# Designing a nanobody against a folate pathway enzyme

A helix-borne phenylalanine, with an arginine two residues away, marks the site considered here on bacterial 2-amino-4-hydroxy-6-hydroxymethyldihydropteridine pyrophosphokinase. All structures and binding effects below are computed, and none is measured.

Target sequence: MGKRVYLGLGSNLGNKEQIIKKAIDRIGERVGTVAAVSSFYKTEPWGYQSVHTFCNAAIAVDTDLSPEEVLLAVQAIERELGSKNHRKSDGSYADRLIDIDLLDYDGEVVDSYALVLPHPYMHKRTFVMEPLAEIAPQWRHPVLGKTAAEILAGLHA

Starting nanobody: QVQLVESGGGLVQAGDSLTLSCAASGRTAILKAAGWFRQHPGKEREFVASIYLSDGSTYYADSVKGRFTISRDDVKNMVYLQMNSLKPEDTAVYYCAAAVFATDVTSAEGYDYWGQGTQVTVSS

Structure prediction before any mutation:
Amino acid sequence: MGKRVYLGLGSNLGNKEQIIKKAIDRIGERVGTVAAVSSFYKTEPWGYQSVHTFCNAAIAVDTDLSPEEVLLAVQAIERELGSKNHRKSDGSYADRLIDIDLLDYDGEVVDSYALVLPHPYMHKRTFVMEPLAEIAPQWRHPVLGKTAAEILAGLHA
Amino acid sequence: QVQLVESGGGLVQAGDSLTLSCAASGRTAILKAAGWFRQHPGKEREFVASIYLSDGSTYYADSVKGRFTISRDDVKNMVYLQMNSLKPEDTAVYYCAAAVFATDVTSAEGYDYWGQGTQVTVSS
């Protein structure tokens, strides 16, 4: 039947919700069946004040792709959607349009040059754990041994 | 998993140029961003410059804009900070940092790996 994968999505530019929805559609076409979609969470950037807020979500996908194939597919989707930003020769700033992070692949622990699973430092980021705990509160981090709900509770402390 | 090592710091005169280097080793393919921060004596680390590794987009603190340039060499896993027209107020310990998420690349809290720091001293 396939492997359960969790992905994190984020955008800080433009119509953030529509961009994330478009990324989810592309994931459904090229990665696998989207089994769950979290609410969209708006967060303030840390430290340095930005004119843009961040919008983050998490999704569950059932896939027949390998972890490496999932990584390549999401990177391709990022490039396709992110290429809409124009960077002027005068040094004007550009923000990221969409980021897609592979968080977990069927509880596998991978530690290679190109891929580390579960995603390193995901447990230290509310923008990851809050949407993930919404759709998968009982998901257990295969290294820490804690559920997504437990990890999120520790971040709020 | 990832180690960062800075080099190229030293003592220079106001108006001089200096290039800092940051060598990354280990699982560098997981990195999404790199940056330079600096710490003046008795102060918190402050943002200097950053670069998204996927598309090369760069950001600079207002105090260094036009004088400093961040760049990278993906083949060598190197990140550089070219510092021109140095001023005494640029005197600080400079830190290379790298992140596994591409969120706020101008905040120290967004960075997961840090180098040991290299001293830059600009005398008048």

Numbering is sequential along each chain and follows no antibody scheme. The binder's CDR3 loop covers that phenylalanine and arginine, target F127 and R125. CDR1 lies against target D111, Y113 and V116, while CDR2 gathers around target R96. Each trial mutates the best design so far.

## CDR3 at the helical patch

Trial 1 changes F to L at position 101 and E to L at position 109. This variant should bind far less tightly than the starting design, according to the prediction. Binder F101 originally rests against target D101, H119, M122, R125, F127 and V128, and binder E109 against target W46. The variant cannot be placed reliably, so the missing aromatic ring is only a suspected cause. The starting design stays.

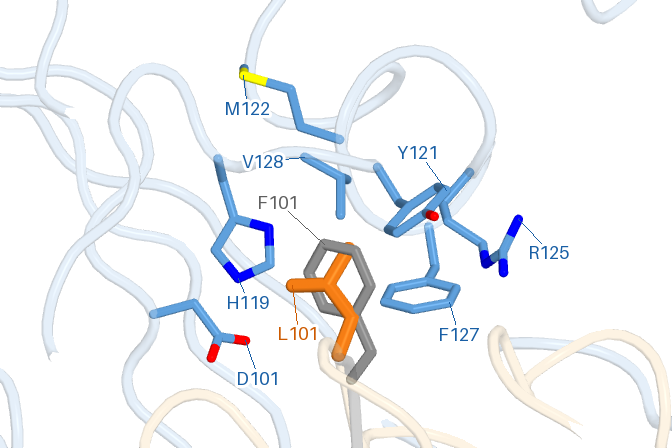
F to L at position 101 among target H119, M122, R125 and F127, with the old side chain gray, the new one orange and target residues blue. These views use one predicted model apiece and draw its polar contacts as dashes; the text follows the consensus of the predictions, so the two can differ.

## CDR2 and the stretch around target R96

In trial 2, introducing Y to F at position 52 and S to R at position 57 is predicted to leave binding about the same. The ring at binder position 52 moves from target R96 to L97. Binder S57 only grazes target A94, whereas arginine reaches target L13 and L97 and pairs with D95. Binder S54 loses its hydrogen bond to target R96, so gains and losses may cancel. Neither mutation is kept.

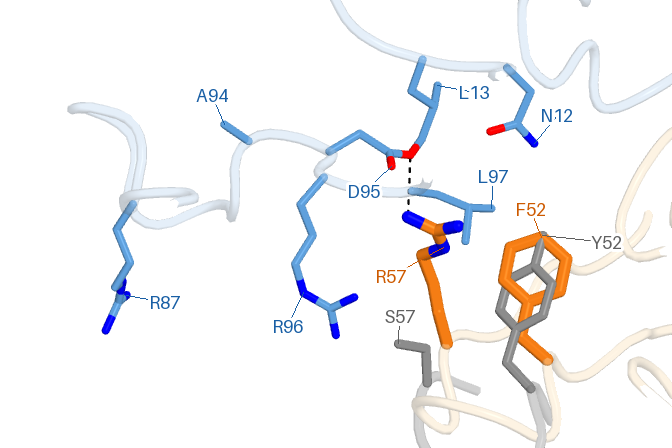
Y to F at position 52 and S to R at position 57, near target L13, D95, R96 and L97.

Trial 3 sets Y to R at position 52 and S to Q at position 54 against the target, for a predicted gain in affinity. Both positions leave target R96 as the binder shifts. Binder R52 lies against target L97 and forms a salt bridge with D99, while binder Q54 meets target E78. A positive charge plausibly suits this acidic spot, though neither mutation is tested alone. Both carry forward.

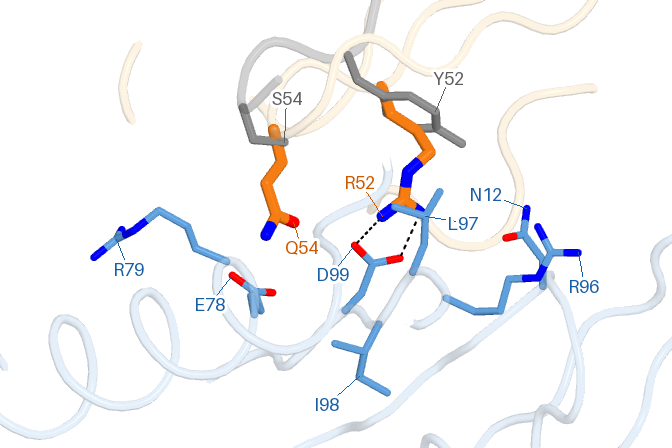
Y to R at position 52 and S to Q at position 54, near target E78, R96, L97 and D99.

## Around target F127 and N56

In trial 4, the binder bearing T to Q at position 103 and V to D at position 105 is expected to engage the target more tightly than the best design so far. Glutamine keeps threonine's contacts with target F54 and F127, and its longer, amide-tipped side chain adds a hydrogen bond to target N56. Aspartate pairs with target R96, where valine has no lasting partner. Either polar link could explain the gain, and both mutations are kept.

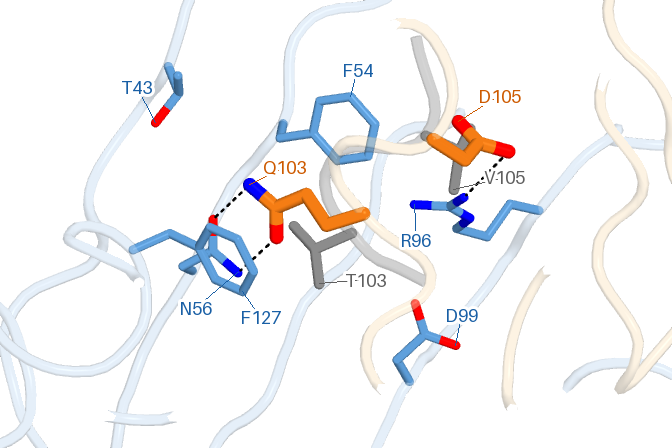
T to Q at position 103 and V to D at position 105, with target F54, N56, R96 and F127.

Engineered into this design in trial 5, F to A at position 101 and G to D at position 110 greatly loosen predicted binding. Alanine's methyl group only brushes the pocket that phenylalanine fills. Binder position 110 keeps its backbone hydrogen bond to target R125, which makes the emptied pocket the likelier cause. The pair is dropped.

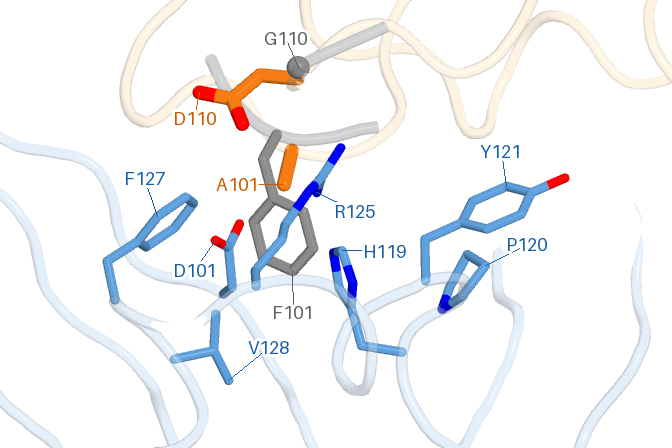
F to A at position 101 and G to D at position 110, with target H119, R125 and F127.

Trial 6 changes I to F at position 30 and Q to Y at position 103, and the variant is predicted to bind far less tightly. Binder I30 by now only skims the target near V116, and phenylalanine finds no stable contact. Tyrosine reaches target L9, G10 and D99 but gives up the hydrogen bond to N56. Elsewhere, binder D104 loses a salt bridge to target R125. The added bulk may unsettle the loops, and neither mutation is retained.

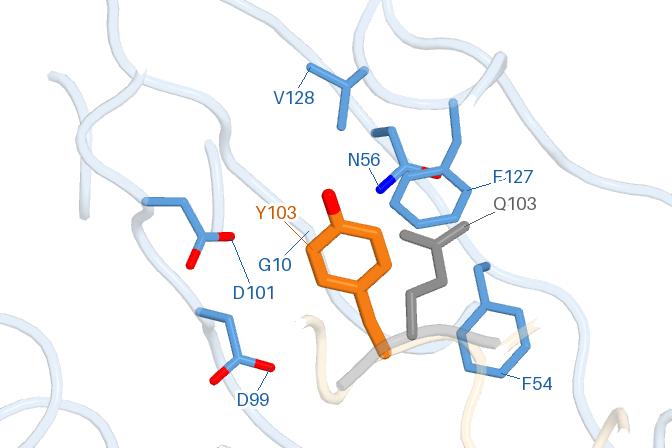
Q to Y at position 103, with target G10, N56, D99 and F127.

## CDR2 and CDR3 side by side

In trial 7, introducing D to I at position 55, Y to R at position 59 and Q to Y at position 103 is expected to lower binding. Both CDR2 positions go from glancing to firmer contacts: isoleucine meets target R79, and arginine hydrogen-bonds to target N12 and H52. Tyrosine bonds to target D101 in place of N56. The binder shifts, however, and CDR1 loses contacts with target S112 and Y113, which may outweigh the additions. The trial 4 design stands.

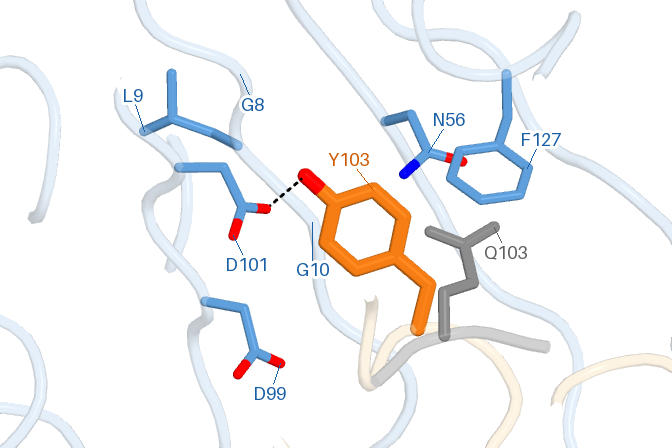
Q to Y at position 103, with target L9, G10, N56 and D101.

Trial 8 pairs Q to S at position 54 with D to I at position 104, and the result is a computed gain in affinity. The restored serine trades target E78 for a hydrogen bond to target R96, which binder D55 now also touches. Isoleucine gives up aspartate's salt bridge to target R125 and its contact with F127, and scarcely reaches target F54. The contacts do not readily explain this gain. Both mutations carry forward.

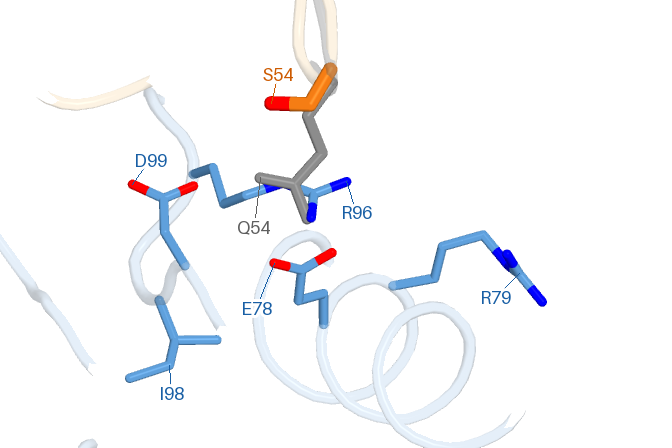
Q to S at position 54, with target E78 and R96.

## The target loops around H119 and H52

In trial 9, the binder bearing V to P at position 100, T to V at position 106 and G to D at position 110 is modelled to engage the target more tightly. Proline stays against target H119 and P120, leaves Y121 and adds a backbone hydrogen bond to H119, perhaps by stiffening CDR3. Binder V106 replaces a hydrogen bond to the backbone of target Q49 with packing against Q49 and V51, and binder D105 gains a hydrogen bond to target S50. Binder D110 retains glycine's backbone bond to target R125. All three mutations are kept and share the credit.

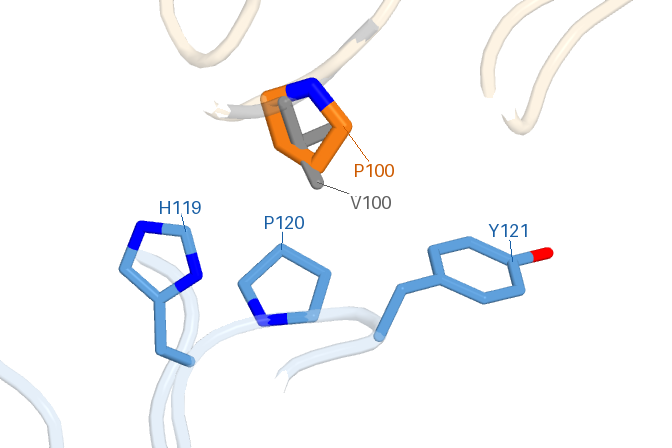
V to P at position 100, beside target H119, P120 and Y121.

Built into that design in trial 10, Q to S at position 103 and D to G at position 105 loosen predicted binding. Serine still touches target F54 and F127 but no longer bonds to N56. Binder D105 now nestles against target S50, V51 and H52, hydrogen-bonding to side chains and backbone, and glycine forfeits that network. Either loss could matter, and both mutations are discarded.

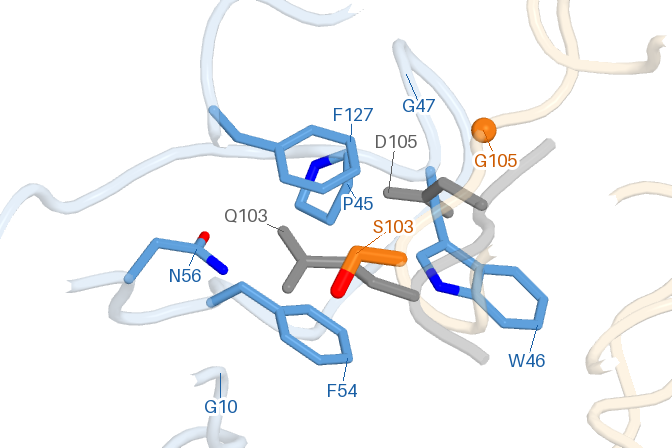
Q to S at position 103 and D to G at position 105, with target P45, F54, N56 and F127.

Trial 11 changes D to S at position 55 and F to L at position 101, giving a variant expected to bind far less tightly. Binder position 55 is marginal before and after. Leucine keeps part of phenylalanine's pocket but loses target Y121, M122 and V128. Together with trials 1 and 5, this suggests that the pocket needs a broad, flat ring as well as hydrophobicity. The variant is set aside.

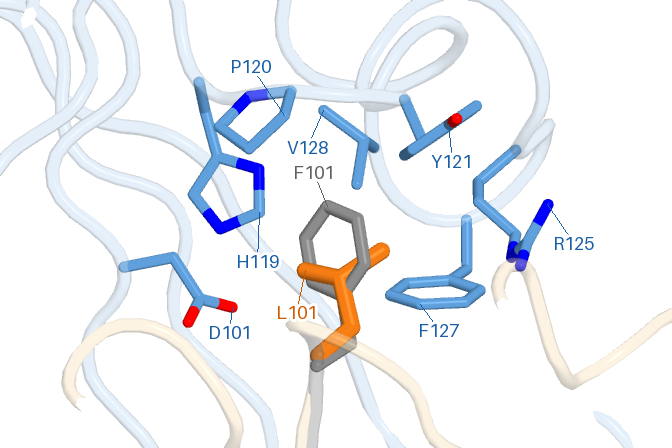
F to L at position 101, with target H119, Y121, F127 and V128.

In trial 12, introducing Q to A at position 103 and D to G at position 105 is predicted to lower binding. Alanine preserves contact with target F54 and F127, but its side chain cannot hydrogen-bond to N56. Glycine again releases target S50 to H52. Packing alone seems a poor substitute for these polar links, and the trial 9 design stays.

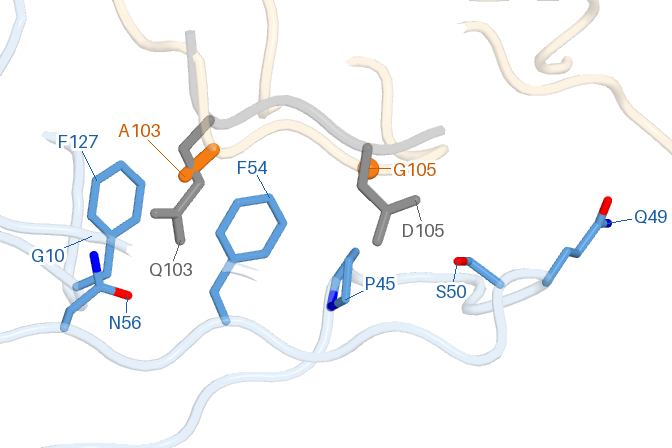
Q to A at position 103 and D to G at position 105, with target S50, F54, N56 and F127.

Trial 13 tests Q to R at position 103 with D to T at position 105, for a computed loss in affinity. Arginine keeps glutamine's partners, including the bond to target N56, and adds a hydrogen bond to target T43. Threonine has no lasting contact, and binder Y59 slips off target V51 and H52. This points to the missing aspartate, although arginine's size or charge could contribute. Neither mutation is kept.

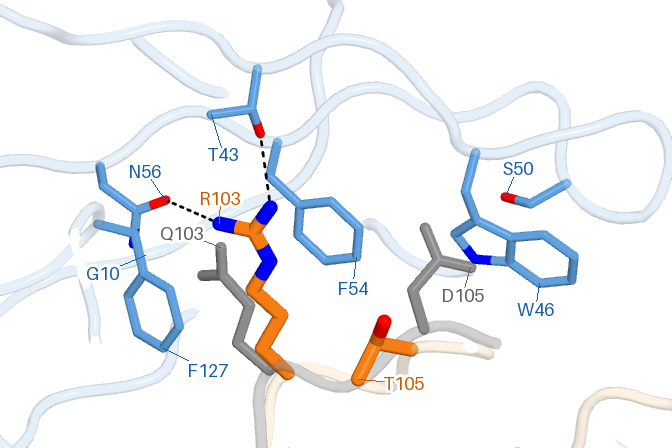
Q to R at position 103 and D to T at position 105, with target T43, S50, N56 and F127.

## The CDR1 edge and the CDR3 backbone

In trial 14, the binder bearing R to I at position 27 and P to L at position 100 is predicted to engage the target far less tightly. Isoleucine touches target Y113 but cannot reproduce arginine's salt bridge to target D111 or its bonds to the nearby backbone. Leucine keeps the backbone bond to target H119, while its packing moves from H119 to Y121. Binder K32 also loses its salt bridge to target D101. Lost charge pairing and a more flexible CDR3 are both plausible causes, and the pair is dropped.

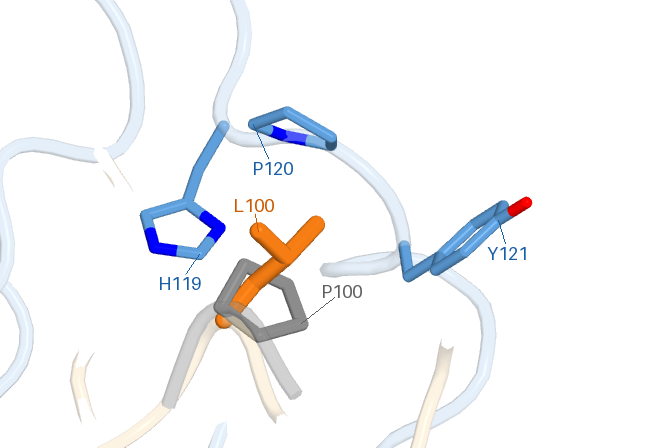
P to L at position 100, beside target H119, P120 and Y121.

Engineered into the best design so far in trial 15, P to V at position 100, Q to P at position 103 and D to G at position 105 sharply weaken modelled binding. Valine lies against target H119 to Y121 without the backbone bond. Proline loses target N56 and F127 and hardly reaches F54, while glycine lets go of target S50 to H52. The binder shifts, possibly because several anchors go at once. None of these mutations is kept.

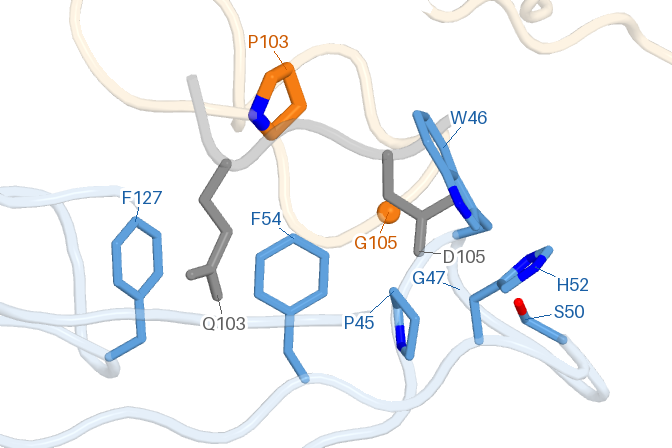
Q to P at position 103 and D to G at position 105, with target S50, H52, F54 and F127.

## The whole interface

The best design overall comes from trial 9 and is predicted to bind far more tightly than the start, with a confidently modelled interface. Its new residues are R52, P100, Q103, I104, D105, V106 and D110.

Final nanobody: QVQLVESGGGLVQAGDSLTLSCAASGRTAILKAAGWFRQHPGKEREFVASIRLSDGSTYYADSVKGRFTISRDDVKNMVYLQMNSLKPEDTAVYYCAAAPFAQIDVSAEDYDYWGQGTQVTVSS

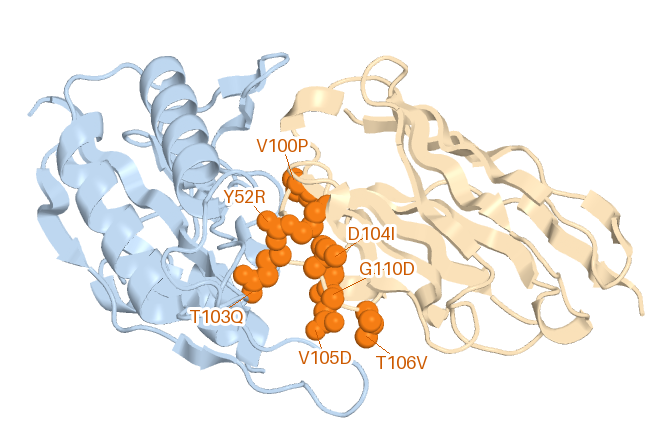
The final complex, with the target pale blue, the binder pale orange and side chains that differ from the start as orange spheres.

The predictions favor an aromatic anchor with polar contacts around it. Binder F101 fills the pocket lined by target H119, M122, F127 and V128, and proline at position 100 sits beside it. Glutamine at position 103 combines packing with a hydrogen bond to target N56. Aspartate at position 105 and a small hydrophobic side chain at position 106 hold the target loop from Q49 to H52.

They also favor matched charges: binder R27, K32 and R52 facing target D111, D101 and D99 respectively, and binder D112 facing target R125. They argue against smaller, nonaromatic residues at binder position 101, tyrosine or proline at position 103, and removing the charge at position 27 or 105. Because every trial combines mutations, each single-position preference remains an inference.